Design review of a nanobody against a phage protein

The nanobody covered a surface of a phage protein formed by two helical stretches and the loops beside them, where hydrophobic side chains lay among polar and charged ones.

Target sequence: MTETEVFKFEKIQSQIDGIYKEIGLLSRKSPNDAVNKFKLKFINQLLIDANGLLTEDYKPLQGFDSFDDDDLPTNSDVTMIFEQYLNCLEKLRSDNITTKDYEHGWFWIVDGEASSIKTIKPKKLNIK

Starting nanobody: QWQLVESGGGLVQAGGSLRLSCTASGFTFSNTFFGWYRQTAGNEREWVAFIWLAGIAVYADSVKGRFTISRDNAKNTVYLQMNSLKPEDTAVYYCAAIALDIDDDDITLYHYWGQGTPVTVSS

Structure prediction before any mutation:
């Protein structure tokens, strides 16, 4: 990955995670309520941006790109698909980070080499 | 206890049709997503189709226009109608369930798989 792609990745992952938590909580109270059109446009833009990062082997559902504007997915539908995307984004991150000799922590691999961009250790994915 | 039981697999000629069934029990259907995956020997499972809680069916590119997913809530059964079958569709087909559970700000998704039903499409 390039340095620009790393910063884009971190932004998109953070945005998806934030909406996942918000919509997930709405799914508890209103699981079958449709997401409003403003939220749906933003959700679809995040899916499109994530699809640009997640290529062939990382994409969770080959053939799903975004919701149609008229489909009106529920809060639970969005929660489920964002969980799939977050797992795949973490797989991509985990494959592009490493440790360095004599330094504590984890770092992004930029242009094939360990960089100075710090990140966290790989997360354990519980889905098999 | 939960169960996912697939049926309807078998041997079929190219161009033929099969209908797979998945009977689900022990799930709260209002918060459970159902779909189909398939697996060929030596490869990872690949997604085939999901049906969203909103009733929207979505398909992998390789099966669009040939396969149809549907759900019968009265029977707690999910179907995969497979038409215009090709030898490339030969695989073990798995019913999948994803159950959403939300408890005190914790979001948990549980993933469940059936045992699989083999489908062979001969040329």
């Amino acid at each position: 990955m390039t340095e620009t792609e790393v910063f884009k990745f971190e932004k998109i992952q953070s945005q998806i995670d934030g909406i996942y938590k918000e919509i997930g909580l709405l799914s508890r109270k209103s699981p079958n309520d449709a997401v409003n059109k403003f939220k749906l446009k933003f959700i679809n833009q995040l899916l499109i941006d994530a699809n640009g990062l997640l290529t062939e082997d990382y994409k969770p559902l080959q053939g799903f790109d975004s919701f149609d504007d008229d489909d009106l997915p529920t809060n639970s539908d969005v929660t489920m698909i964002f969980e799939q995307y977050l797992n795949c984004l973490e797989k991509l991150r985990s494959d592009n980070i490493t440790t360095k000799d004599y330094e504590h922590g984890w770092f992004w691999i930029v242009d094939g080499e360990a960089s100075s961009i710090k990140t966290i250790k790989p997360k354990k994915l519980n889905i098999k | 206890q939960w169960q996912l039981v697939e049926s309807g697999g078998g041997l079929v000629q190219a161009g033929g049709s099969l209908r797979l069934s998945c009977t689900a029990s022990g799930f709260t259907f209002s918060n459970t997503f159902f779909g189909w995956y398939r697996q060929t020997a030596g490869n990872e499972r690949e997604w085939v189709a999901f049906i969203w809680l909103a009733g929207i069916a979505v398909y992998a590119d390789s099966v669009k226009g040939r396969f149809t997913i549907s759900r019968d809530n009265a029977k707690n059964t999910v179907y995969l109608q497979m038409n215009s079958l090709k030898p490339e569709d030969t695989a073990v087909y798995y019913c999948a369930a994803i159950a959403l559970d939300i408890d005190d700000d914790d979001i948990t998704l549980y993933h469940y798989w059936g045992q699989g039903t083999p489908v062979t499409v001969s040329s």

Numbering is sequential along each chain and follows no antibody scheme. One target helix presented S76, D77, T79, M80, I81 and E83 to the binder's CDRs. Beside it, target loop residues including L61, F64 and F67 met CDR2 and the framework, while CDR3 reached the other helix, from target Y20 to R28.

Each candidate was made from the template, meaning the best design so far, and compared with it. All structures and all shifts in binding were computed, and none was checked by experiment.

T108S+L109F, in CDR3, left predicted affinity about the same and was not kept. F109 retained the leucine's contacts with target M80 and E83 and added T79, but some packing elsewhere was lost. Neither side chain at binder position 108 touched the target consistently.

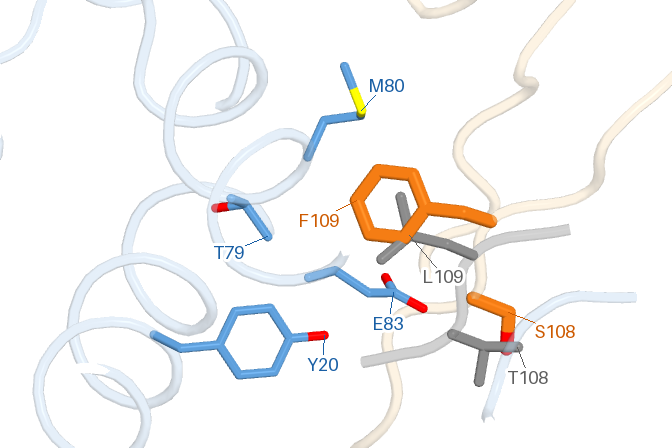
L109F and T108S are shown with target Y20, T79, M80 and E83, with old side chains in gray, new ones in orange and target residues in blue. Each close-up shows one of several predicted models, with close polar atoms joined by dashes; the text goes by what most predictions agree on, which may be fewer bonds.

L53I, in CDR2, was expected to reduce affinity and was dropped. Both residues hydrogen-bonded to target D77 through the backbone, so the contacts did not explain the loss. Isoleucine's branching near the main chain may have suited this loop less well.

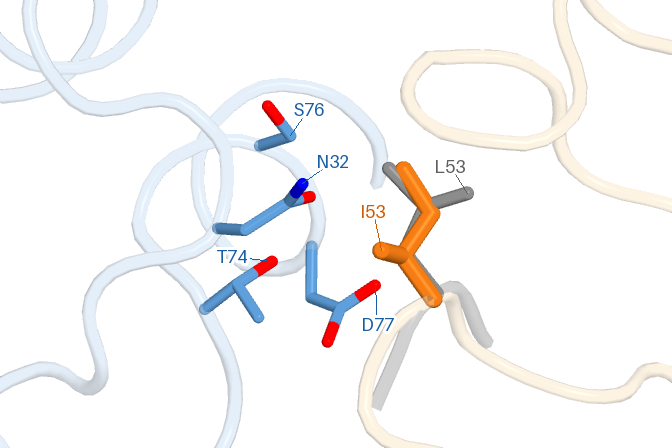
L53I is shown with target N32, T74, S76 and D77.

L109F alone made no appreciable difference to the modelled interface, and the template stood. The ring again reached target T79 as well as M80 and E83, suggesting room for a larger side chain but little reward for it.

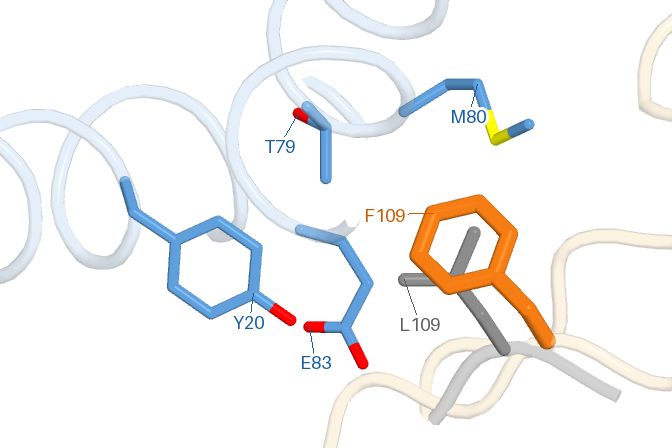
L109F is shown with target Y20, T79, M80 and E83.

With F33I+I102E+D105I+H111Y, the modelled interface deteriorated sharply. In the template, F33 of CDR1 lay against target S76, D77 and M80. In CDR3, I102 met target S27 and R28, H111 met target I127, and D105 grazed target L25. The candidate could not be placed reliably, so its contacts were unknown. Losing the ring at position 33 was one possible cause among these changes.

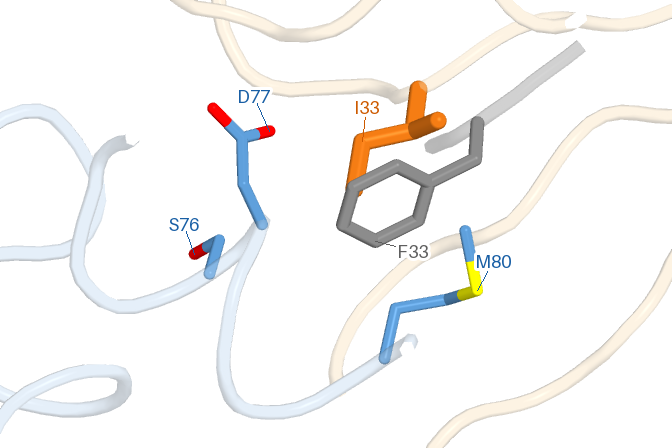
F33I is shown with target S76, D77 and M80.

S30N+L53H+D104Q+H111L was expected to reduce affinity and was also discarded. It removed the charge behind D104's salt bridge to target R28 and altered the residues next to target N32, D77 and I127. No dependable binding geometry emerged, and no single change could be blamed.

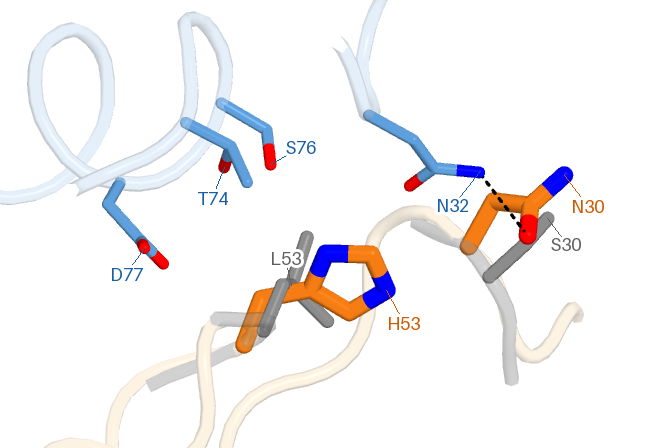
L53H and S30N are shown with target N32, T74, S76 and D77.

S30G+V58I+T108S+L109F was expected to enhance affinity and became the template. G30, like the serine, only brushed target N32, and I58, like the valine, rested on target F64. S108 still lacked a stable partner, and F109 again added target T79. Because T108S+L109F had been neutral, the gain probably involved S30G, V58I or their interplay with that pair. Isoleucine may have fitted more snugly against target F64, or glycine may have relaxed CDR1.

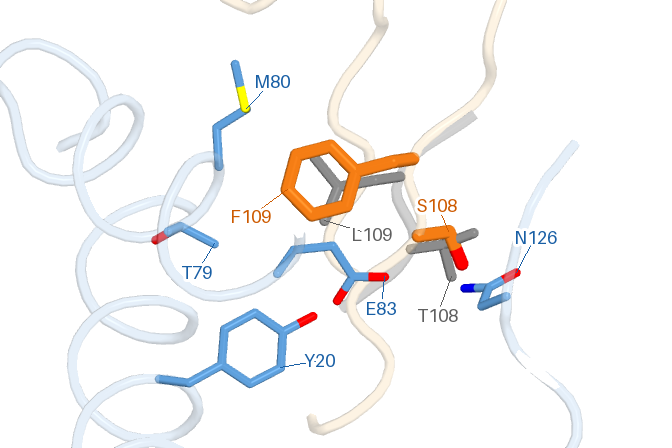
L109F and T108S are shown with target Y20, T79, M80, E83 and N126.

F50E+Y110E caused a large fall in predicted affinity and was rejected. F50 had covered target M80, and Y110 had lain along target K128. The new complex was too uncertain to read, but replacing a ring with a carboxylate beside a methionine plausibly cost packing and buried a charge. The two changes were not tested separately.

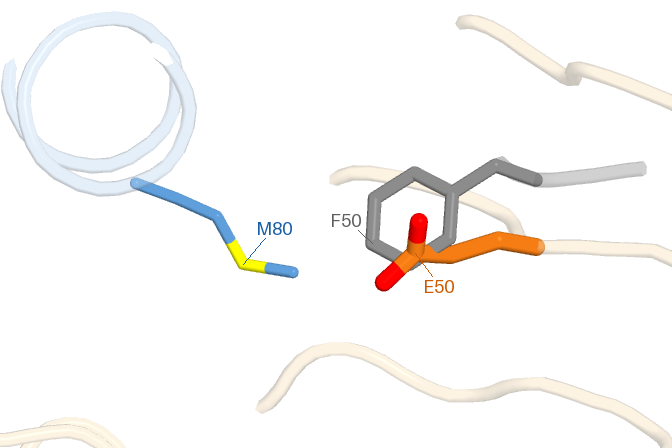
F50E is shown with target M80.

W52L, in CDR2, improved the modelled interface and was carried forward. Tryptophan had touched target F64, F67, D77, M80 and I81, whereas leucine touched only F67 and D77. Elsewhere, however, binder F50 regained target L61, I56 reached target P73, and binder D61 settled against target G63. The smaller side chain may have allowed its neighbours to sit closer to the target loop.

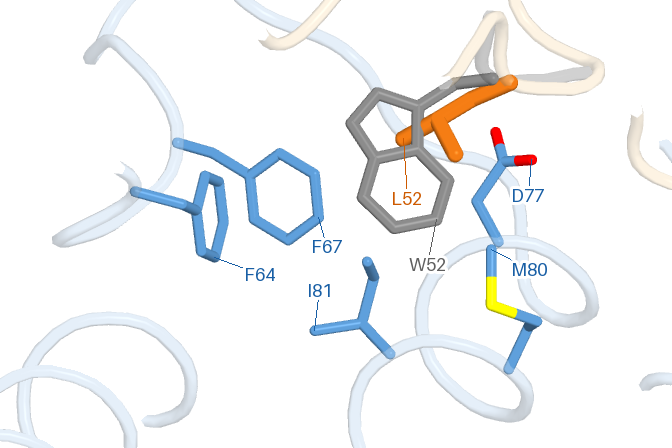
W52L is shown with target F64, F67, D77, M80 and I81.

L52F+I58D+S108T+H111K was expected to reduce affinity greatly, so the template stayed. F52 recovered the tryptophan's broad contacts, but D58 scarcely reached target F64, and positions 108 and 111 lost target K128 and I127, respectively. Binder F50 and D61 also lost their hold on the target loop. Renewed bulk at 52 and a charge facing target F64 were both plausible contributors.

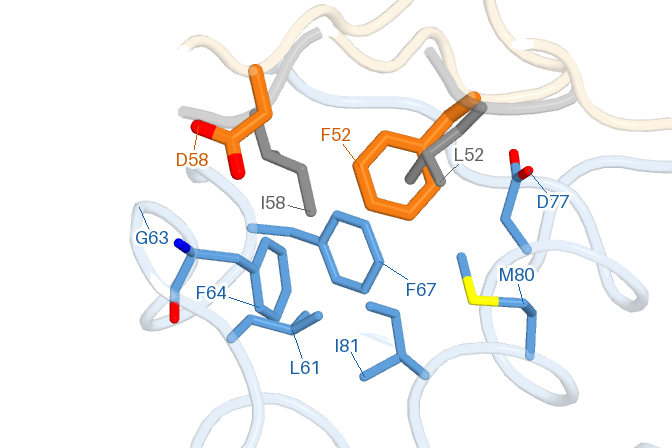
L52F and I58D are shown with target L61, G63, F64, F67, D77, M80 and I81.

After D104S+Y110M, predicted affinity was essentially unchanged, and neither change was kept. S104 gave up the salt bridge to target R28 but preserved the backbone hydrogen bond, while M110 took over the tyrosine's contact with target K128. New CDR3 backbone bonds to target Y20 and R28 may have offset the missing salt bridge and the packing lost by binder L100 and I102.

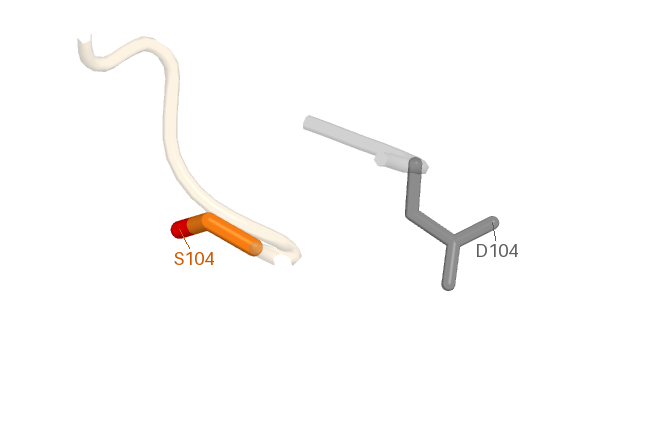
D104S is shown with the old binder laid onto the new pose and no target residue near enough to draw.

D104S+F109Y left the modelled interface about as good as before and was not adopted. This time S104 hardly touched target R28, again suggesting that the salt bridge was dispensable. Y109 stayed against target T79, M80 and E83, but lost the phenylalanine's contact with target Y20 and its backbone bond to target K128.

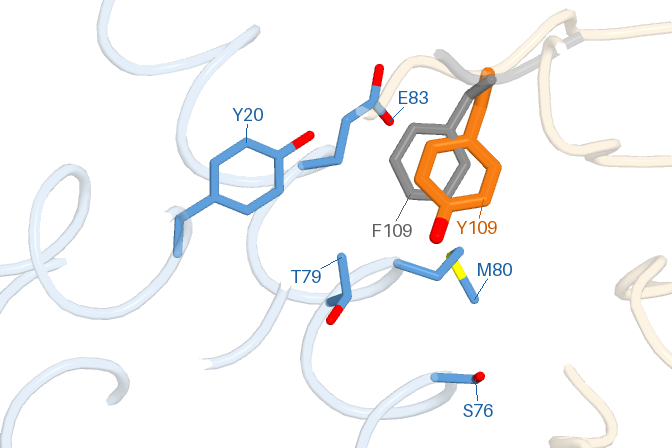
F109Y is shown with target Y20, S76, T79, M80 and E83.

F33H+A54S was expected to enhance affinity, and both changes entered the template. H33 preserved the ring's packing against target S76, D77 and M80 and added hydrogen bonds to the side chain and backbone of S76. S54 kept the backbone bond to target D77 and added one through its hydroxyl. Binder S108 also gained a bond to target E83, although L100 and I102 lost packing. Better pairing with the polar start of this helix was a likely explanation, but neither change was isolated.

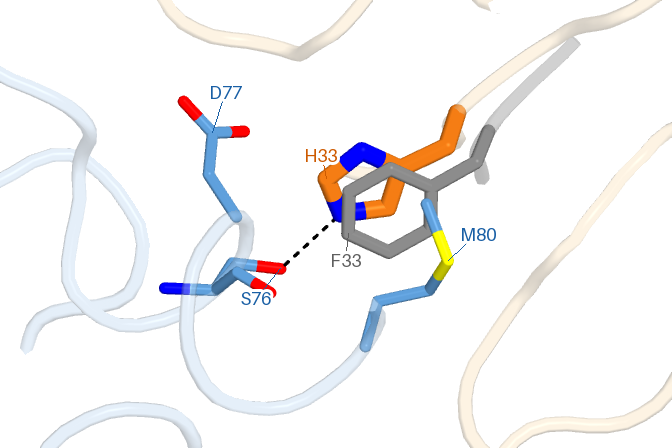
F33H is shown with target S76, D77 and M80.

H33W held predicted affinity about level, and histidine was retained. Tryptophan covered the same target residues, exchanging the hydrogen bonds to S76 for one to D77. The site seemed to accept either ring bearing a hydrogen-bond donor.

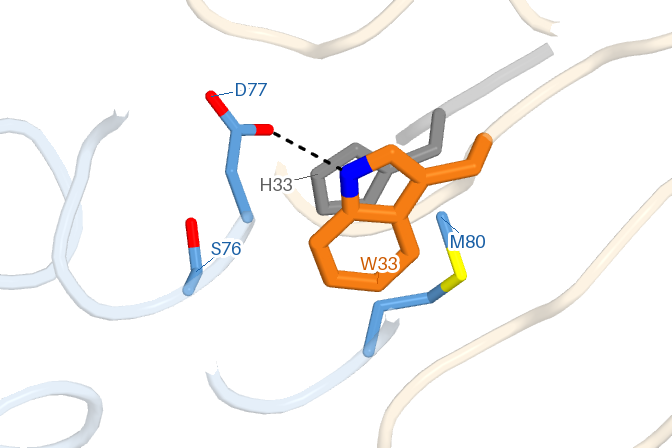
H33W is shown with target S76, D77 and M80.

H111Q neither improved nor worsened the modelled interface appreciably and was set aside. Both side chains only skimmed target Q84 and K128, consistent with a peripheral position. The bond from binder S108 to target E83 disappeared without evident cost.

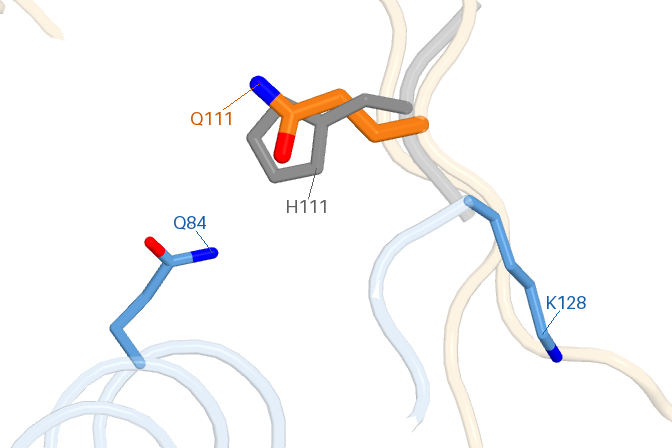
H111Q is shown with target Q84 and K128.

Under F50Y+L52N+S54R+D104Q, the modelled interface deteriorated severely, and the template stood. Y50 lost target I81, while N52 gained a hydrogen bond to target D77 but left F67. R54 lay against target T74 instead of bonding to D77, and binder L53 lost its D77 bond too. Q104 kept the backbone bond to target R28. The damage probably arose in CDR2, where packing and hydrogen bonding were disturbed together.

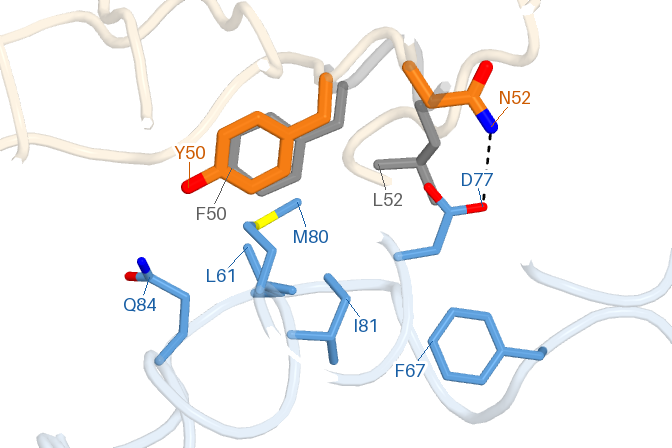
F50Y and L52N are shown with target L61, F67, D77, M80, I81 and Q84.

H33F+L52W+S108T+H111Y was expected to reduce affinity by a wide margin and was rejected. F33 lost the hydrogen bonds to target S76, and T108 lost the bond to target E83, although Y111 gained one to target Q84. W52 again made broad contact, while binder I56 and D61 lost their packing against target P73 and G63. This agreed with the earlier suggestion of crowding at position 52, without isolating it.

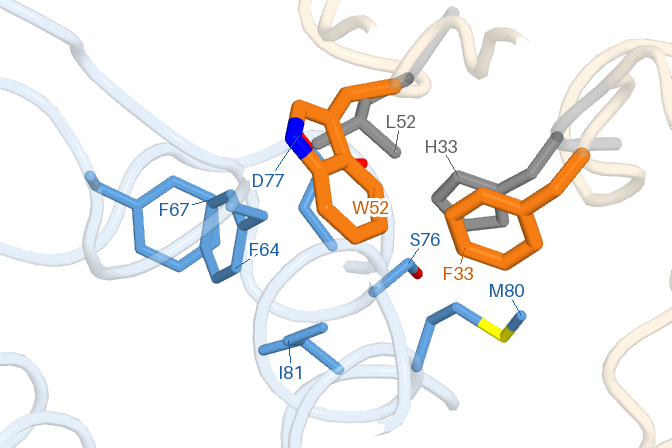
L52W and H33F are shown with target F64, F67, S76, D77, M80 and I81.

The best design overall carried S30G+F33H+W52L+A54S+V58I+T108S+L109F. Its interface was modelled with confidence, and its predicted affinity was far better than that of the starting nanobody.

Final sequence: QWQLVESGGGLVQAGGSLRLSCTASGFTFGNTHFGWYRQTAGNEREWVAFILLSGIAIYADSVKGRFTISRDNAKNTVYLQMNSLKPEDTAVYYCAAIALDIDDDDISFYHYWGQGTPVTVSS

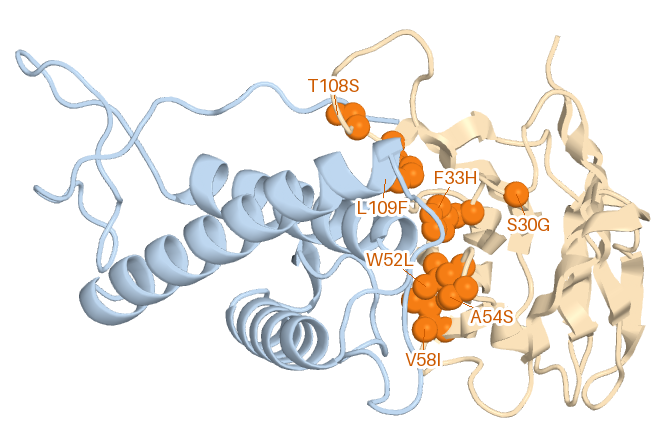
The whole final complex is shown with the target in pale blue, the binder in pale orange and the side chains that differ from the start as orange spheres.

The predictions favored a binder centred on target S76, D77 and M80 and seated against the adjoining hydrophobic loop. At the polar end of that helix, they favored a hydrogen-bonding ring, histidine or tryptophan, at binder position 33, together with serine at 54 and leucine rather than isoleucine at 53. Across target M80 and the loop, they favored hydrophobic side chains, as in binder F50, L52 and I58. The clearest single lesson was that leucine outperformed tryptophan at 52 despite touching less of the target. CDR3 was more permissive: position 109 accepted leucine, phenylalanine or tyrosine against target M80 and E83, and the salt bridge to target R28 appeared optional. Besides bulky rings at 52, the changes to avoid, on evidence from combined changes only, were acidic residues at 50 or 58, loss of the ring at 33, and CDR2 substitutions that broke the backbone hydrogen bonds to target D77.